A nanobody against the UPF0235 protein DIC20_05190

The target, UPF0235 protein DIC20_05190 from unclassified Candidatus Dependentiae: MFLIIDVKVMPQSGRQSFQLDKNGQLKCYLTSAPEKGKANQELIKFVAKILKIPQHHIELVSGQTTRLKKLKIFTKLTYEQFLKLVLELIIH

The starting nanobody, numbered sequentially along its chain: QVQLQQSGGGLVQAGGSLRLSCAASGRAASGLLYGWFRQAPGKEREFVGGIIVLLGTTTYADSVRGRFTISRDDAKATVYLQMNSLKPEDTAVYYCATLFYPGPLNIPSNYEIWGQGTQVTVSS

The two are predicted to dock like this:
Amino acid sequence: MFLIIDVKVMPQSGRQSFQLDKNGQLKCYLTSAPEKGKANQELIKFVAKILKIPQHHIELVSGQTTRLKKLKIFTKLTYEQFLKLVLELIIH
Amino acid sequence: QVQLQQSGGGLVQAGGSLRLSCAASGRAASGLLYGWFRQAPGKEREFVGGIIVLLGTTTYADSVRGRFTISRDDAKATVYLQMNSLKPEDTAVYYCATLFYPGPLNIPSNYEIWGQGTQVTVSS
Repeated sequence: MFLIIDVKVMPQSGRQSFQLDKNGQLKCYLTSAPEKGKANQELIKFVAKILKIPQHHIELVSGQTTRLKKLKIFTKLTYEQFLKLVLELIIH
Repeated sequence: QVQLQQSGGGLVQAGGSLRLSCAASGRAASGLLYGWFRQAPGKEREFVGGIIVLLGTTTYADSVRGRFTISRDDAKATVYLQMNSLKPEDTAVYYCATLFYPGPLNIPSNYEIWGQGTQVTVSS
């Protein structure tokens, strides 16, 4: 099982976080410079840390050089469960 | 079966109020984002407002901000559109729709399931 996640990366932030904005866009704030590859590596590491899964379970399938990224994540989580984890919401 | 069942429309005088309902069932009840759209005769479908279920946050088109309010009853899986201070220009068929993943609320083509539409008519 896997999820396809669209996320807009916001580099050069003070800390790592996810935000779902009021317009419905999932954003990921990262600390790295916007240079190619650095934000991608940080994104994969950050998602893997939150979900407690190996980094190789996360593929960057599009957006290698743009801020809008598409990830394929090997997981049994639903979209709702994924969002609750990355947004640090209470899971019931 | 209709997965988003709409109700609550009708005829009202300018300055009046109506509350539209959008009751979700089946897969639609698991929607993460709900949007309200409207279409007047001869016009394109336009975004009215939407709600992000997990956060409870709402957003509105400028033309309705301050007059319309979106809410959701989680137990009934029902989204509401409270329309106050109605104007003749609010006359349209109103649609609710839902989306199962994050994405822009104001783009109709992002939505997977649509309600059947309900007519709202505001007389002068």

The site had two parts. One was a hairpin, running from target L20 and D21 through a turn at K22 and N23 to G24, Q25 and L26. The other was a neighbouring helix carrying Y79, E80, L83 and K84. The nanobody's CDR2 and CDR3 loops spanned both, laying greasy side chains against the target's leucines, while CDR3 made two backbone hydrogen bonds to the hairpin. All structures and effects here came from comparing computed models, and nothing was measured. Each mutant was made from the best design so far, the template, and judged against it.

The first mutant was L32I+P104W+L105I. Binder L32, in CDR1, had rested on target E80. In CDR3, P104 had grazed target N23, and L105 had both leaned on N23 and hydrogen-bonded to it, backbone to backbone. Checked in silico, this looked like a major downgrade. The model could no longer place the nanobody reliably. Added bulk and branching may have disturbed the loops, but the three swaps could not be separated.

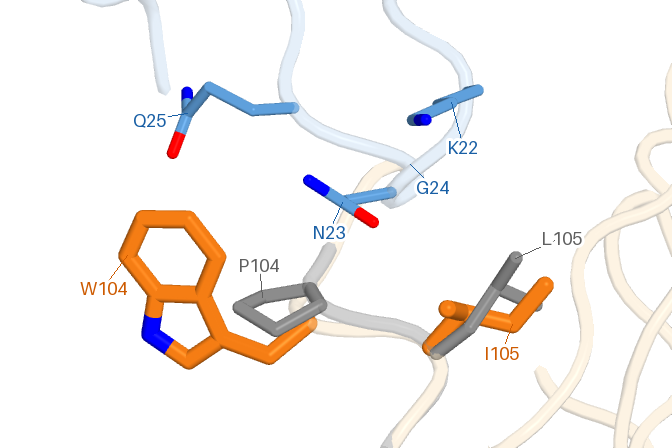
P104W and L105I laid onto the template's pose near target K22 to Q25, with old side chains gray, new ones orange and target residues blue. In every panel, a dashed line is a polar contact in that particular model; the text counts only contacts that most of the models share.

L32F changed only the leucine lying against target E80. For this binder, the swap was predicted to hinder binding severely. No dependable pose emerged. Phenylalanine is hydrophobic too, so shape was the likelier problem: a rigid ring may not have fitted beside the helix.

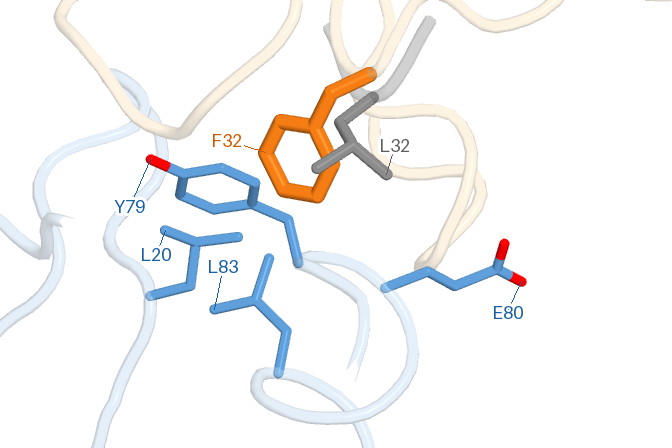
L32F beside target L20, Y79, E80 and L83.

P104I replaced the CDR3 proline that had only brushed target N23. With it, the modelled binder gripped the target far worse. Its position became uncertain, which so slight a contact hardly explained. Proline restricts the backbone, and this one sat between the two residues hydrogen-bonded to the hairpin, so it probably helped hold them in register.

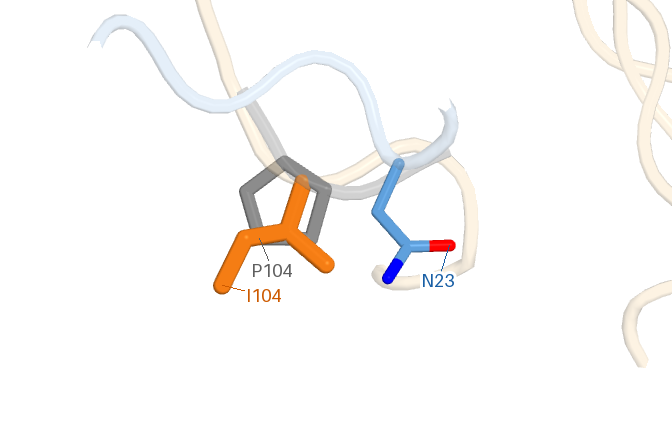
P104I next to target N23.

In L55Q+P102G, binder L55 of CDR2 had touched target L20 and L89, while P102 had nestled among L20, L26 and L83. The predicted effect was strongly unfavorable, and no convincing complex formed. Glycine would give up both the ring's hydrophobic contacts and its stiffness, a plausible cause, although neither swap was tested alone.

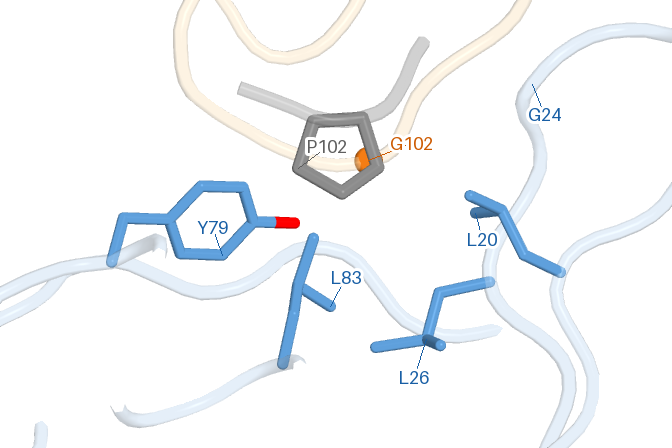
P102G among target L20, G24, L26, Y79 and L83.

L54K altered the CDR2 leucine that lay along the target helix at E80, L83 and K84. In silico, it looked like a steep step down. The docking became unreliable. Lysine might in principle pair with E80, but it would also bring charge close to the greasy L83 and the positive K84, and those costs presumably prevailed.

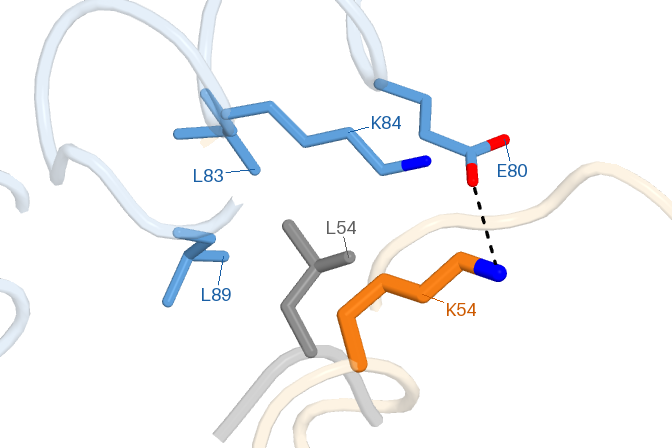
L54K facing target E80, L83, K84 and L89.

L105E put an acid where the binder's leucine had covered target N23 and bonded to its backbone. The swap was computed to hinder binding badly, leaving no trustworthy pose. Glutamate has the same backbone groups, so the side chain apparently mattered, perhaps by sheltering that hydrogen bond from water.

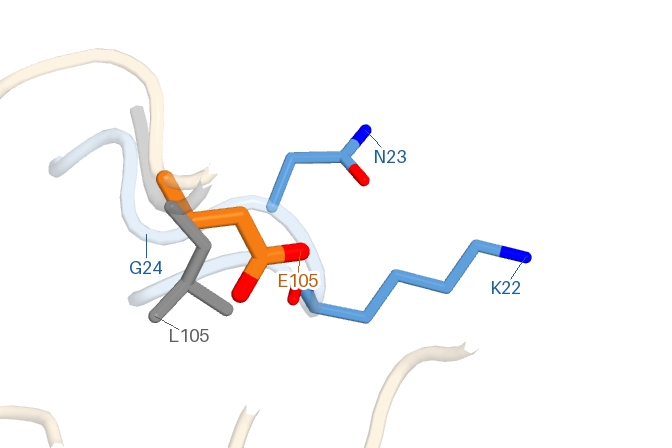
L105E laid onto the template's pose beside target K22, N23 and G24.

Y101E removed the CDR3 tyrosine that had leaned on target Y79. With this swap, the predicted grip was much weaker, and the model found no settled arrangement. Glutamate offers less surface for covering a ring, and its charge may have been unwelcome near D6 on the adjacent target strand.

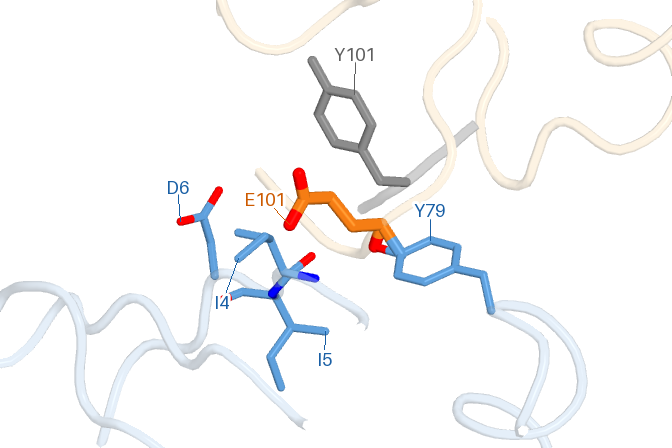
Y101E near target I4, I5, D6 and Y79.

L32K+I52S+L54Y changed three aliphatic residues. Binder L32 had touched target E80, I52 in CDR2 had met L20 and K22, and L54 had lain on E80, L83 and K84. The computed effect on binding was heavily unfavorable. No clear binding mode survived. A charge, a small hydroxyl and a large ring arrived together on a greasy surface, and any of them could have spoiled the fit.

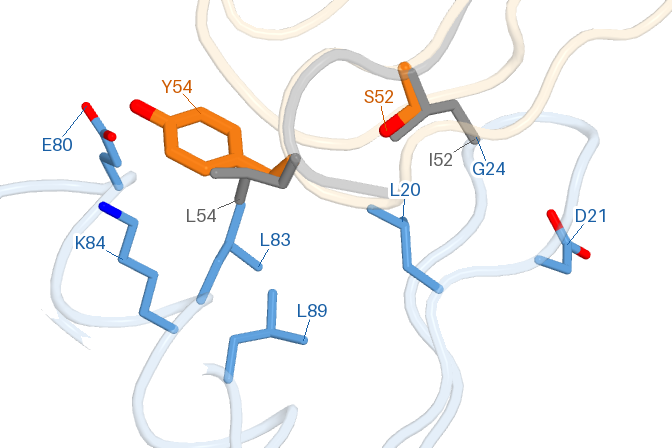
L54Y and I52S laid onto the template's pose, with target L20, D21, G24, E80, L83, K84 and L89.

L32F+I52V combined a ring at the binder's contact with target E80 and a shorter side chain at its contact with L20 and K22. Checked computationally, the pair looked like a large downgrade, again without a credible pose. Since L32F had done as much alone, this said little about the valine.

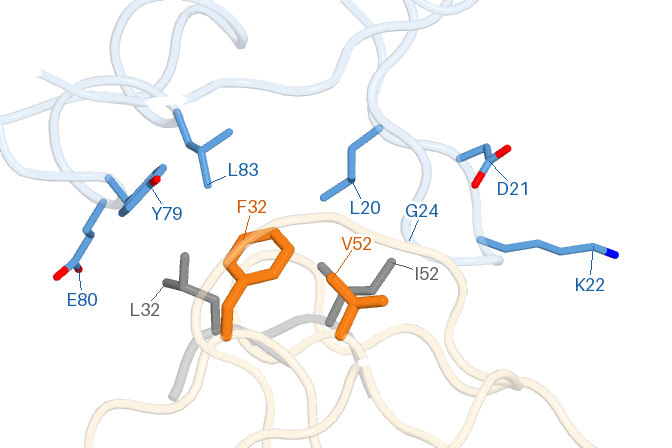
I52V and L32F near target L20, K22, Y79, E80 and L83.

In L33Y+L54D, binder L33 of CDR1 had barely reached target G24, and L54 had covered E80, L83 and K84. For this binder, the two swaps were predicted to hinder binding greatly. The model could not settle on a complex. Aspartate would remove cover from L83 and put an acid near E80, though crowding by the tyrosine could also have contributed.

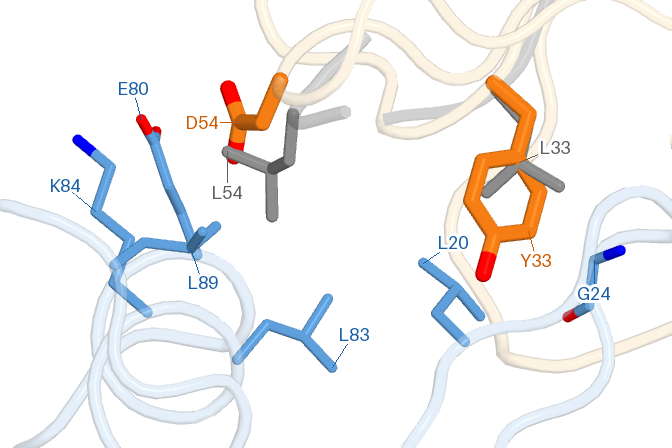
L54D and L33Y laid onto the template's pose near target L20, G24, E80, L83 and K84.

I52Y enlarged the binder residue sitting against target L20 and K22. With tyrosine there, the modelled grip was far poorer, and no reliable placement was found. The likeliest reading was that the space against the hairpin could not take an aromatic ring.

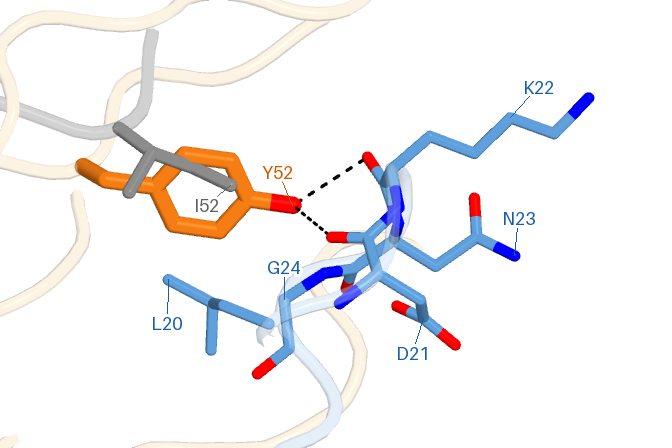
I52Y against the target hairpin from L20 to G24.

Y101R replaced the binder tyrosine resting on target Y79. The predicted effect was strongly favorable, and this mutant became the template. Arginine kept the contact with Y79, although it also came near the like charge of target K70. Its long chain and flat, positive guanidinium group suit an aromatic face, which could explain the contrast with glutamate. The contacts alone did not account for so large a gain.

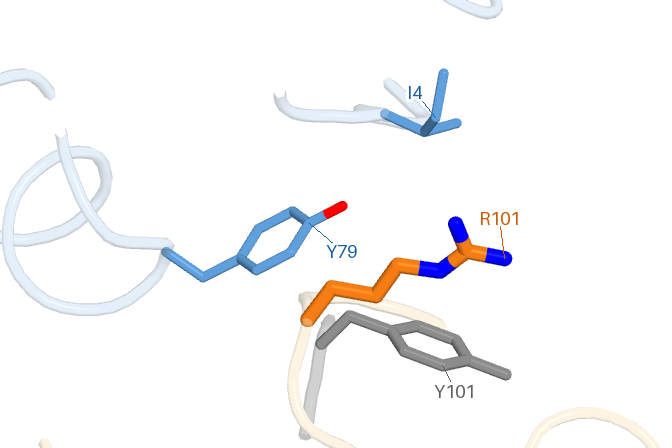
Y101R with target I4 and Y79.

T58N+G103S changed a CDR2 threonine with no steady target contact and the CDR3 glycine whose backbone bonded to target G24. In silico, this looked like a downgrade, and the template stayed. Serine kept the hydrogen bond and N58 still made no lasting contact, but binder I52 lost its hold on target L20. A small shift of the loops may have been the cost, with either swap responsible.

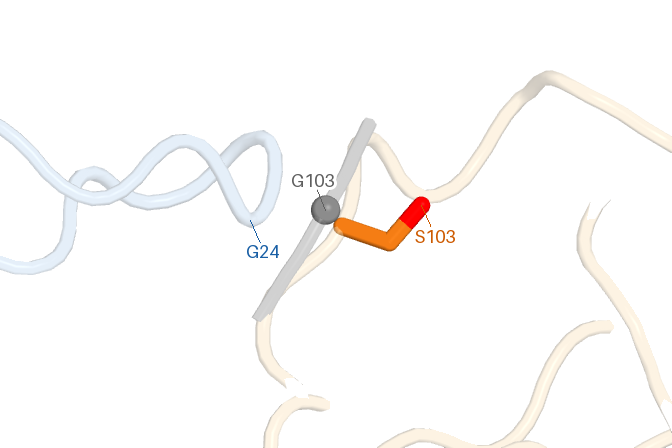
G103S opposite target G24.

I52V+G103A trimmed the binder's contact with target L20 and K22 and added a methyl to the glycine bonded to G24. For this binder, the pair was predicted to help binding, and it was carried forward. Valine kept both contacts and alanine kept the hydrogen bond. Elsewhere, binder L33 now pressed on target G24, and T57 on K22. The smaller valine may have let CDR2 settle closer while alanine steadied CDR3, but the credit could not be divided.

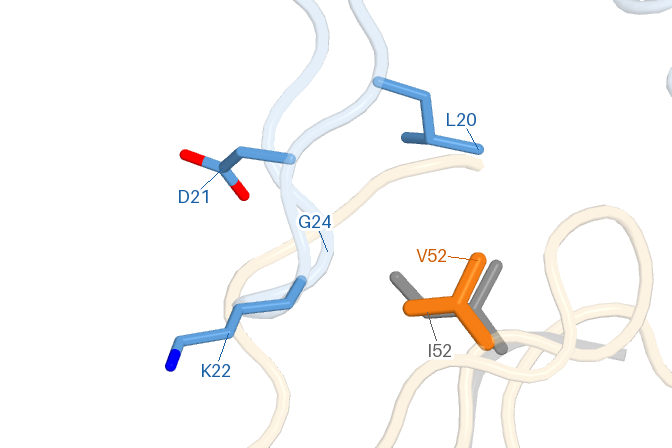
I52V beside target L20, D21, K22 and G24.

L32R+L54H+T59K came next. In the new template, binder L32 touched target Y79 and E80, L54 touched E80 and L83, and T59 in CDR2 skimmed K22 and N23. With these swaps, the computed grip was far worse. The pose was no longer dependable, and the template was kept. Two leucines at the helix had turned polar, and a lysine had been placed near target K22; either lost packing or repulsion could have been to blame.

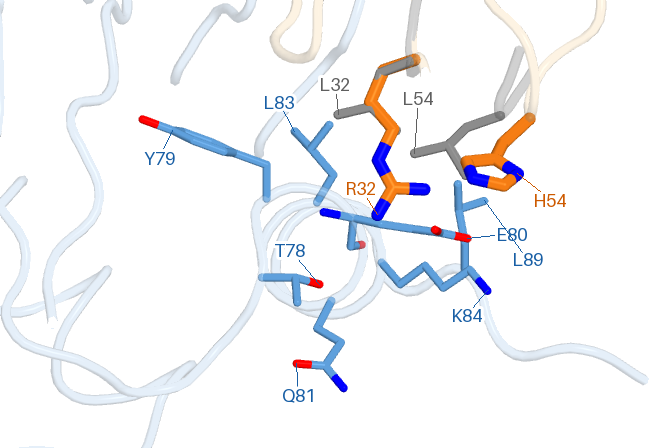
L32R and L54H laid onto the template's pose near target Y79, E80, L83, K84 and L89.

In A29S+L55Q+F100Q, binder A29 of CDR1 had made no steady contact, L55 had rested on target L20, and F100 of CDR3 had just grazed Y79. The predicted effect was favorable, and this became the template. S29 stayed clear of the target, Q55 still lay on L20, and Q100 lightly touched Y79 and L83. Binder L32 moved from Y79 and E80 onto L20 and L83, while L33 lost its packing on G24. Seating L32 among leucines may have supplied the gain, though no single swap could be credited. Glutamine was evidently tolerable at 55 here, which cast more suspicion on P102G in the earlier pair, albeit in a different template.

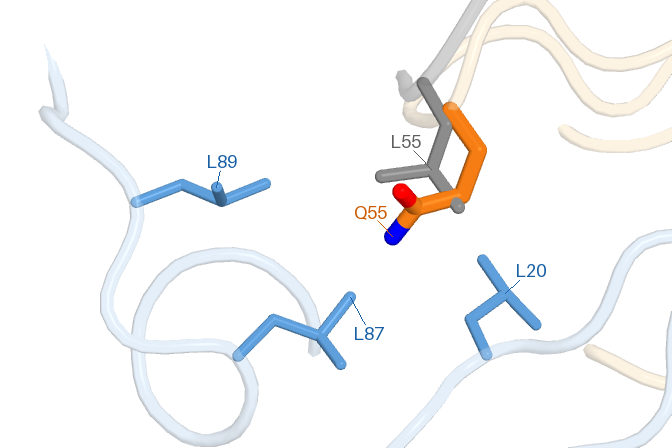
L55Q near target L20, L87 and L89.

That design, carrying A29S+I52V+L55Q+F100Q+Y101R+G103A, was the best overall. It was predicted to bind far better than the start, with a confidently modelled interface in which binder T59 also hydrogen-bonded to the backbone of target K22, and P104 rested on Q25.

The final sequence: QVQLQQSGGGLVQAGGSLRLSCAASGRASSGLLYGWFRQAPGKEREFVGGIVVLQGTTTYADSVRGRFTISRDDAKATVYLQMNSLKPEDTAVYYCATLQRPAPLNIPSNYEIWGQGTQVTVSS

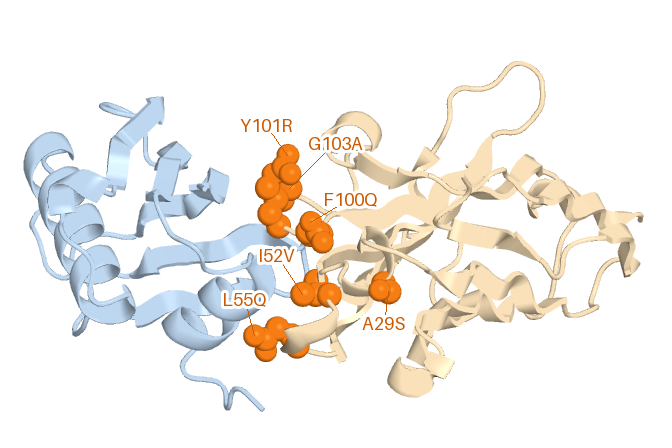
The whole final complex, with the target pale blue, the binder pale orange and side chains that differ from the start as orange spheres.

For this target, the predictions favored compact hydrophobic side chains over the patch formed by L20, L26 and L83. Binder P102 touched all three, with leucines at 32 and 54 and valine at 52 around it. Rings at 32 or 52 and lysine at 54 each undid the modelled complex unaided and are best avoided. Glutamine was accepted at 55 and 100, presumably because they lay toward the rim.

At the target hairpin, the predictions favored backbone hydrogen bonds from binder 103 to G24 and from 105 to N23, with CDR2 lying against K22. That meant a small residue at 103, alanine in the best design, proline rather than isoleucine at 104, and leucine rather than an acid at 105. Against target Y79, they favored arginine at binder 101, the only swap shown to give a predicted gain by itself, and strongly disfavored glutamate.